Nanobody variants against a YlxR domain-containing protein

The target was a YlxR domain-containing protein from Actinomycetes: MVKIDHSRARISNTRTCIGCGQRADRSALVRVVADRRAVGSVVPVPVVPDIRAVLPGRGAWLHPDADCLSKAIRRRAFGRALRLTQAVDTDAVQQFVADRHEGLDQTQR

The starting nanobody, numbered sequentially rather than by an antibody scheme, was: QLQLVETGGGLVKPGGSLRLSCVVSGFTIFFFEMAWVRQAPGKELEWVSTISEMVGETYYEDSVRGRFTISTDNAKNTLYLQMSSLKPEDTAVYYCARQSQGGHPLEGLVDPWGQGTQVTVSS

Predicted complex (target, then binder):
Amino acid sequence: MVKIDHSRARISNTRTCIGCGQRADRSALVRVVADRRAVGSVVPVPVVPDIRAVLPGRGAWLHPDADCLSKAIRRRAFGRALRLTQAVDTDAVQQFVADRHEGLDQTQR
Amino acid sequence: QLQLVETGGGLVKPGGSLRLSCVVSGFTIFFFEMAWVRQAPGKELEWVSTISEMVGETYYEDSVRGRFTISTDNAKNTLYLQMSSLKPEDTAVYYCARQSQGGHPLEGLVDPWGQGTQVTVSS
């Protein structure tokens, strides 16, 4: 009785990376969202990784690597994609990408 | 454990040069904004310079622009401050720190800092 549940979700769930503009399967990307509690304050709005893609609100998708992160920062893509007019704070996304990179290169510490 | 260790300070005459180093462990500096700040005795902390290597941007406080150069060596996870044309008003303890993106440069500094390195510019 095992029956195949199709892999339709993997095939039909592509998203566009806000860094490079390429489409990719969502499993290759990280979703990011604004911390809306900071919207309207004088500090930049934190953008946080939503690794399980479960947080409410508007999200954007990014390849979790330095190239796409740098492009998204330089192009102000986080604020545009998340429809924010304030400056954004991307430190949490930078930490997520750094941690993933260090998990691949742990022995050099 | 995040650890930052500043070295390279010393006593120099006006017009001299020094290169400060900040060796970082516990995180990879390429991905973050890194800053130099300084504090002279009895004075407030002053921001000096910030680099974001990943984004490719550098920033300097006005009084040091053209005399100081911030840089990194990512293979050694080390931040540098090359100081030239030093003046007595550059006398201070210099600290390196990770900087989160905030409004004011001094408000985004992430703990911990190192113990600092003393730079003294005097005849």

All structures and binding effects here were predicted by computation, and none was measured in an experiment.

The first variant changed the binder's serine 100 to arginine, in CDR3, and was predicted to strengthen binding. Serine had simply rested against target Asp91. Arginine kept that contact and added salt bridges to Asp89 and Asp91, its long, positively charged side chain apparently suiting this acidic target loop. The variant became the current lead.

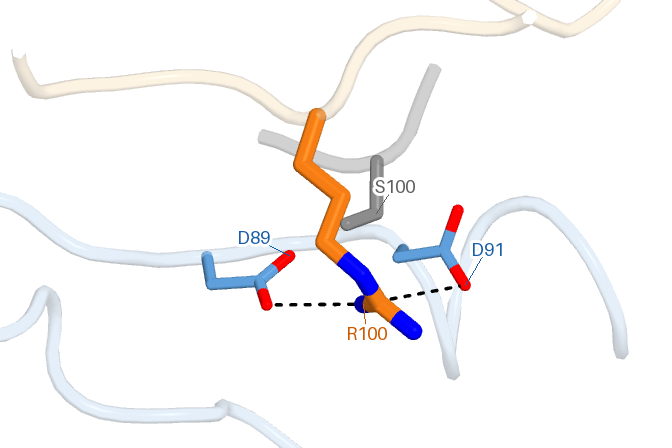
Serine 100 to arginine, with the old side chain in gray, the new one in orange, and target Asp89 and Asp91 in blue. In every panel, a dashed line is a polar contact in that particular model; a bond that most other predictions lack is treated as absent in the text.

Changing glutamine 101 to leucine, next along CDR3, left predicted binding about the same. Glutamine had only grazed target Ile73, Val88, Thr90 and Gln94, whereas leucine settled against Ile73. That hydrophobic pairing brought no clear benefit, and the edit was not kept.

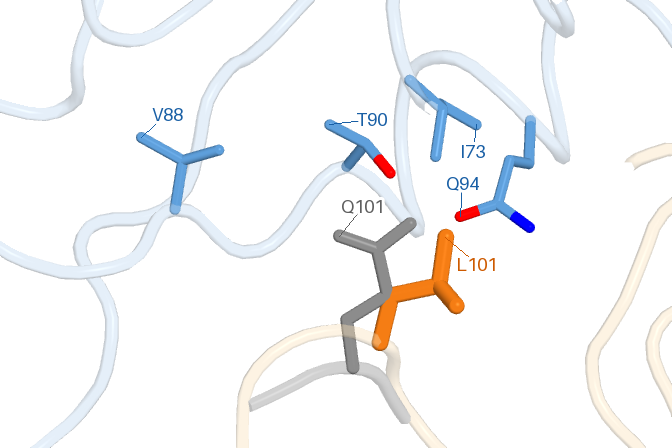
Glutamine 101 to leucine, with target Ile73, Val88, Thr90 and Gln94.

In CDR2, serine 52 to asparagine was predicted to weaken binding. Neither residue made a lasting contact with the target, but the binder's nearby Met54 lost its contact with target Ala66. The larger side chain may have nudged the loop. Serine stayed.

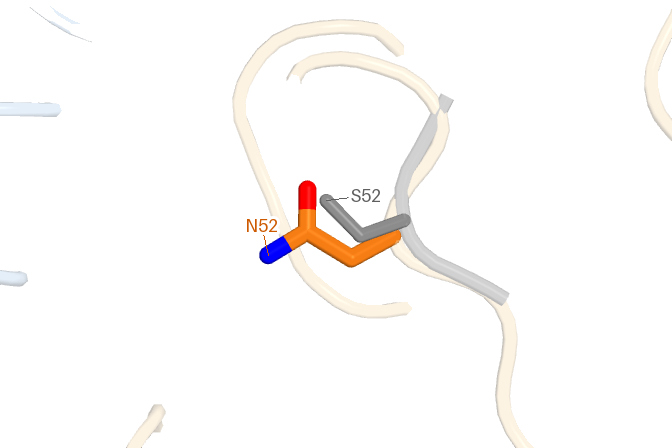
Serine 52 to asparagine, with no target residue close enough to draw.

Methionine 54 to serine, also in CDR2, was predicted to weaken binding greatly. Methionine had lain against Ala66 and Leu69 on a target helix, with a backbone hydrogen bond to target Ser70. With serine, the binder could not be placed confidently, possibly because a small polar group could not cover that hydrophobic patch. The edit was dropped.

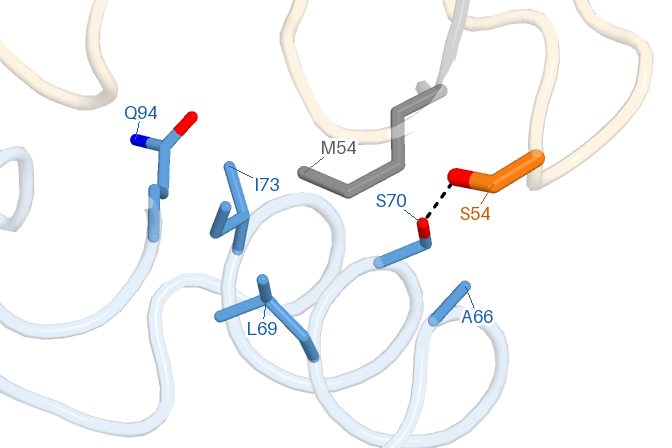
Methionine 54 to serine, with target Ala66, Leu69, Ser70, Ile73 and Gln94.

Predicted binding weakened on changing glutamine 101 to lysine. Glutamine's glancing contacts gave way to packing against target Ile73, but lysine formed no salt bridge. An unpaired charge beside a hydrophobic residue may have been the cost, and glutamine remained.

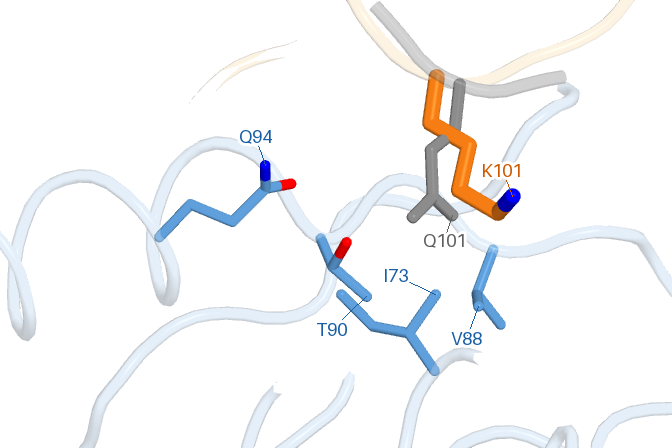
Glutamine 101 to lysine, with target Ile73, Val88, Thr90 and Gln94.

Proline 105 to glycine, in CDR3, was predicted to strengthen binding greatly. Neither residue touched the target consistently. Elsewhere, binder Phe30 gained a contact with target Ala66, while binder Arg100 lost its packing and salt bridge with target Asp91 but kept the bridge to Asp89. These shifts did not clearly explain the gain, though removing proline's rigid ring may have let the loop settle more favorably. This variant became the current lead.

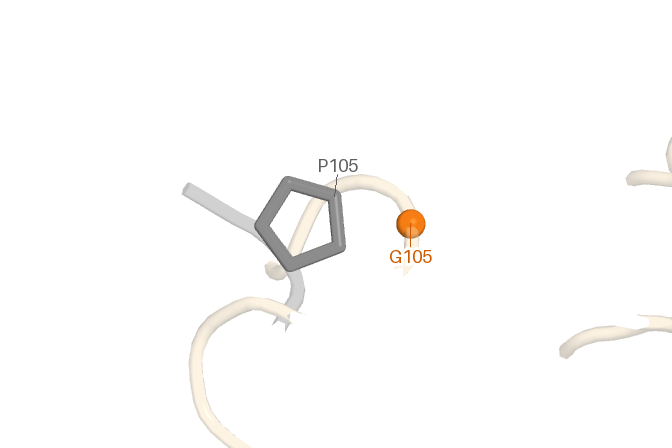
Proline 105 to glycine, with no target residue close enough to draw.

Changing arginine 100 to histidine weakened predicted binding. The salt bridge to target Asp89 dwindled to a faint contact, consistent with histidine being shorter and mostly uncharged at neutral pH. Arginine was retained.

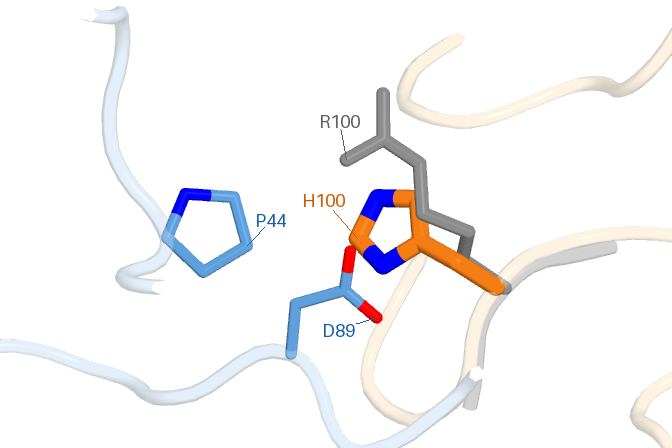
Arginine 100 to histidine, with target Pro44 and Asp89.

In CDR1, phenylalanine 32 to leucine was predicted to weaken binding sharply. The aromatic ring had rested on Gln94, Gln95 and Ala98 of a target helix, and the variant yielded no reliable bound arrangement. Leucine is also hydrophobic, so the ring's broad, flat shape probably mattered. The edit was set aside.

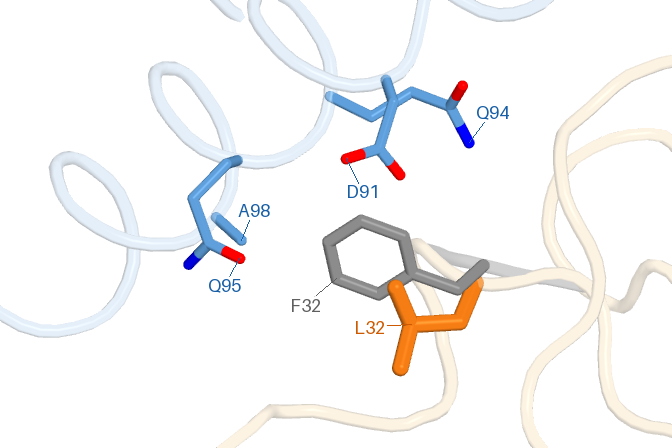
Phenylalanine 32 to leucine, laid onto the earlier design's pose, with target Asp91, Gln94, Gln95 and Ala98.

Arginine 98 to tyrosine, at the start of CDR3, greatly weakened predicted binding. Arginine had formed a salt bridge with target Asp91, which neutral tyrosine cannot reproduce, and the binder's placement became uncertain. Loss of the charge pair was a likely cause, and the current lead stood.

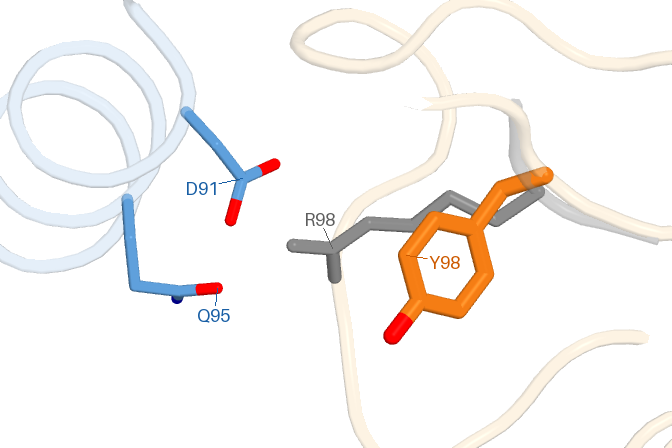
Arginine 98 to tyrosine, laid onto the earlier design's pose, with target Asp91 and Gln95.

Changing methionine 54 to phenylalanine was predicted to weaken binding substantially. The ring kept the contacts with target Ala66 and Leu69 and added packing against Ser70 and Ile73, and the backbone hydrogen bond survived. Binder Phe30, however, lost its contact with target Ala66. Despite touching more of the helix, the rigid ring may have crowded a site that suited flexible methionine. It was not kept.

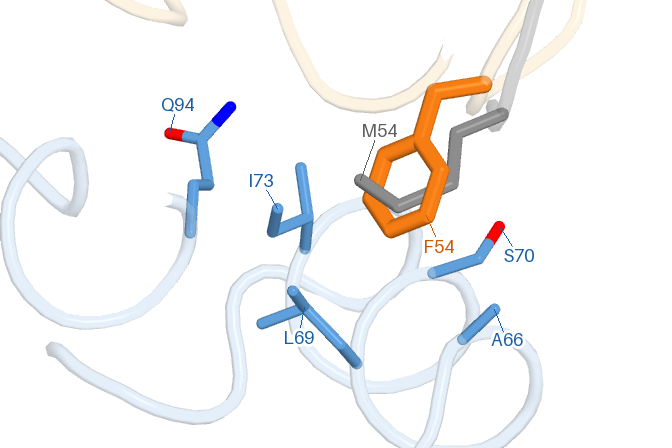
Methionine 54 to phenylalanine, with target Ala66, Leu69, Ser70, Ile73 and Gln94.

Returning arginine 100 to serine weakened predicted binding. The salt bridge to target Asp89 disappeared, and serine made no persistent contact in its place. Arginine thus seemed useful even without its earlier bridge to target Asp91, and it stayed.

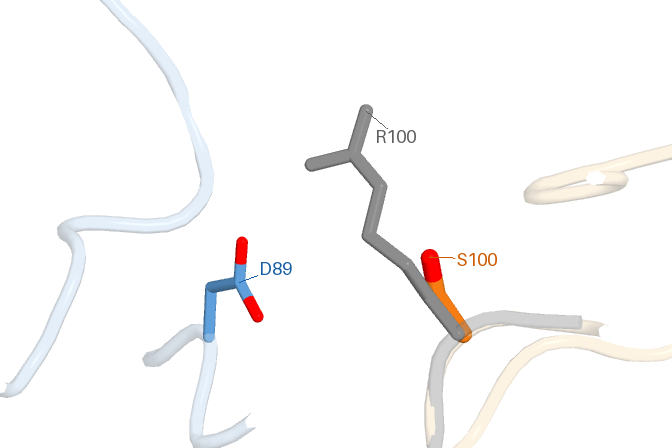
Arginine 100 to serine, with target Asp89.

Glutamine 101 to leucine, now made alongside Gly105, was predicted to weaken binding. In the current lead, glutamine already lay against target Ile73, so leucine added no new partner, and binder Met54 lost its contact with target Ala66. The edit had been neutral earlier, suggesting that its effect depended on the rest of the loop. It was left out.

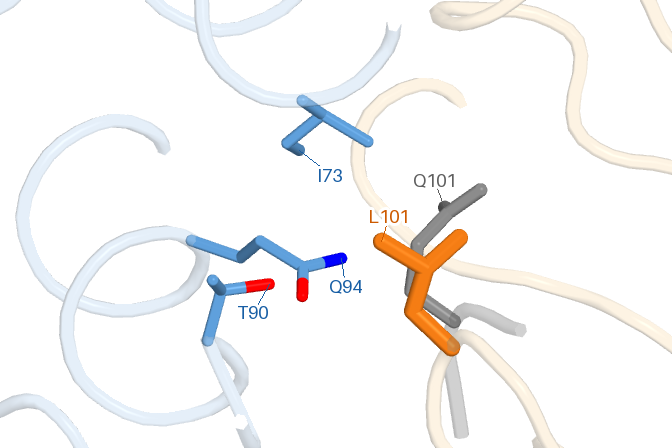
Glutamine 101 to leucine, with target Ile73, Thr90 and Gln94.

Changing glutamine 101 to aspartate weakened predicted binding severely. Where glutamine had leaned on target Ile73, the variant gave no dependable model of the complex. A short, negatively charged side chain may have been poorly suited to that hydrophobic neighbor and the target's nearby acidic loop. Glutamine was retained.

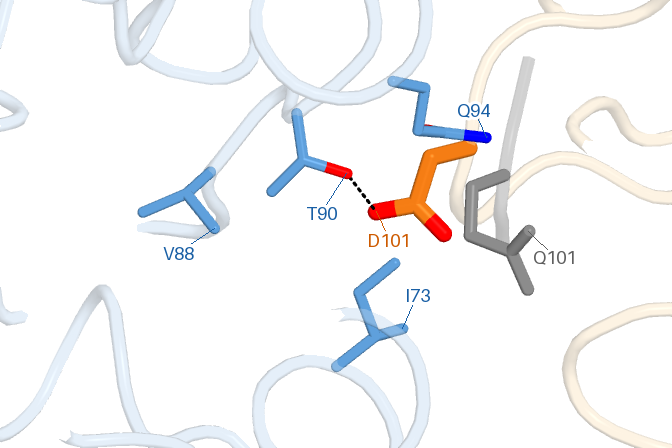
Glutamine 101 to aspartate, with target Ile73, Val88, Thr90 and Gln94.

Arginine 98 to leucine was predicted to weaken binding greatly. The edit removed the charge that had paired with target Asp91, and no bound position could be assigned with confidence. Together with the tyrosine result, this suggested that neutral bulk could not replace the salt bridge. Arginine stayed.

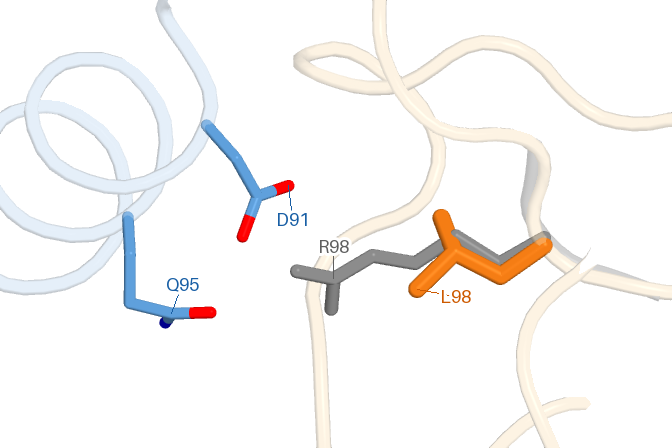
Arginine 98 to leucine, laid onto the earlier design's pose, with target Asp91 and Gln95.

For methionine 54 to histidine, the prediction was much weaker binding. Methionine had covered target Ala66 and Leu69, while the histidine variant could not be positioned reliably. A rigid, polar ring was probably a poor match for that patch, and the edit was dropped.

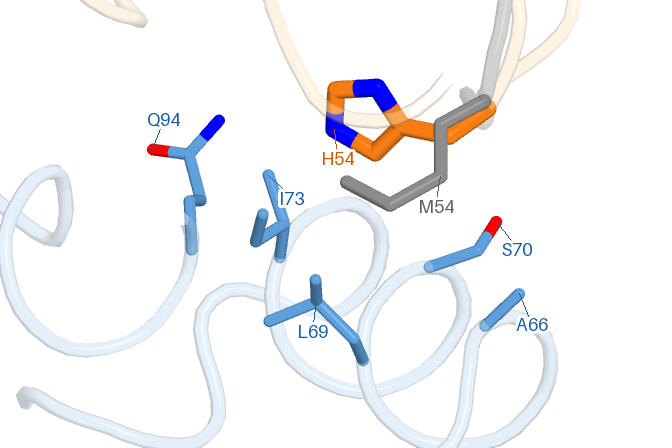
Methionine 54 to histidine, with target Ala66, Leu69, Ser70, Ile73 and Gln94.

Near the end of CDR3, aspartate 111 to glycine was predicted to strengthen binding. Neither residue held a contact with the target, but binder Arg100 gained one with target Pro44. The benefit was presumably indirect, through a freer backbone or less negative charge on a loop facing acidic target residues. This variant became the current lead.

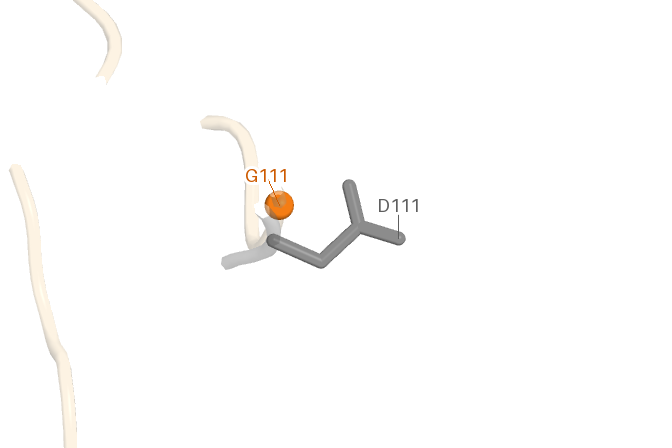
Aspartate 111 to glycine, with no target residue close enough to draw.

Valine 55 to glutamine, in CDR2, weakened predicted binding. Valine had sat against target Ile73 and Arg74. Glutamine kept Ile73, lost Arg74, and hydrogen bonded to the backbone and side chain of target Ser70, while binder Met54 traded packing at target Ala66 for Ser70. The new polar bonds apparently did not repay the disturbed packing, and valine remained.

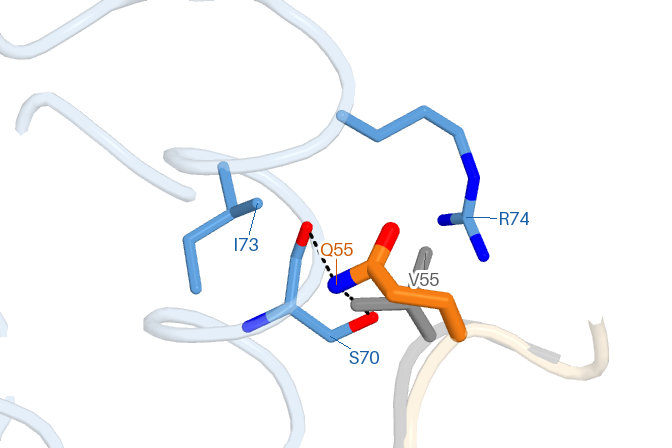
Valine 55 to glutamine, with target Ser70, Ile73 and Arg74.

Changing arginine 100 to tyrosine was predicted to weaken binding sharply. In the current lead, arginine lay against target Pro44 and Asp89, though no longer in a salt bridge. Tyrosine kept only Pro44, which suggested that a flexible, positive side chain near Asp89 still mattered. The edit was not kept.

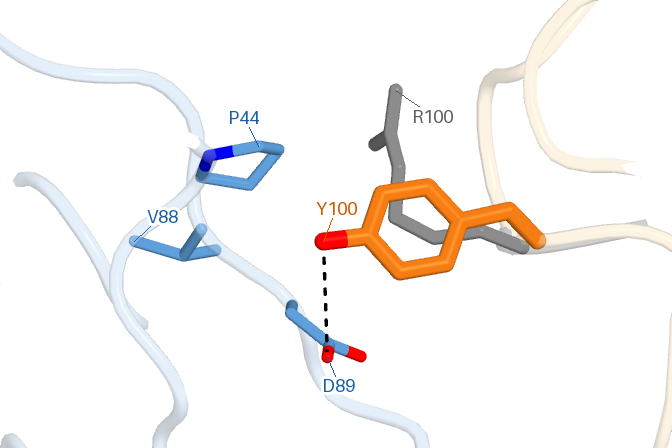
Arginine 100 to tyrosine, with target Pro44, Val88 and Asp89.

Arginine 100 to histidine, now made alongside Gly111, weakened predicted binding. Histidine touched target Asp91 instead of Pro44 and Asp89, and probably lacked the reach and charge to stand in for arginine. The current lead was unchanged.

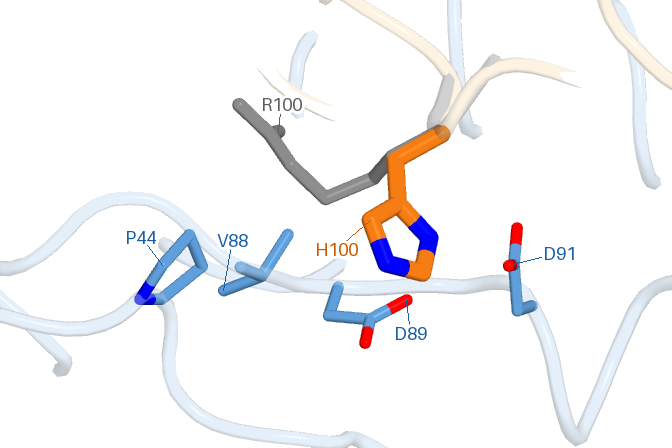
Arginine 100 to histidine, with target Pro44, Val88, Asp89 and Asp91.

The best design overall combined serine 100 to arginine, proline 105 to glycine and aspartate 111 to glycine. It was predicted to bind far more strongly than the starting nanobody, and its interface was modelled with confidence.

Its sequence was: QLQLVETGGGLVKPGGSLRLSCVVSGFTIFFFEMAWVRQAPGKELEWVSTISEMVGETYYEDSVRGRFTISTDNAKNTLYLQMSSLKPEDTAVYYCARQRQGGHGLEGLVGPWGQGTQVTVSS

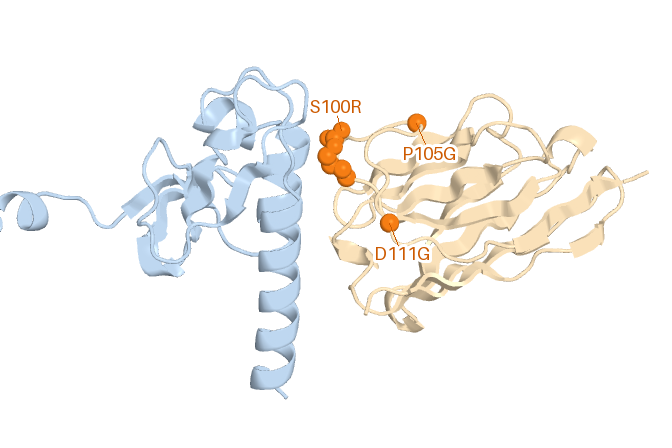
The whole final complex, with the target in pale blue, the binder in pale orange, and side chains that differ from the start as orange spheres.

Overall, the predictions favored a binder that covered the target's helices with hydrophobic side chains and met its acidic loop with arginines. In CDR1, Phe31 lay against target Ala66, Val97, Ala98 and His101, and binder Thr28 hydrogen bonded to target Glu102, though neither position was varied. Binder position 32 favored an aromatic ring over leucine against target Gln94 and Gln95. In CDR2, flexible, nonpolar Met54 suited target Ala66 and Leu69, and compact Val55 suited target Ile73 and Arg74.

In CDR3, the predictions favored Arg98 paired with target Asp91, Arg100 beside target Pro44 and Asp89, and neutral Gln101 against target Ile73. They also preferred glycine at binder positions 105 and 111, which made no lasting target contact. The binder edits to avoid were replacing either arginine with a neutral residue, putting a charge at 101, placing a ring or a small polar side chain at 54, and introducing larger amides at 52 or 55. Extra contacts at an edited position did not by themselves mean stronger predicted binding.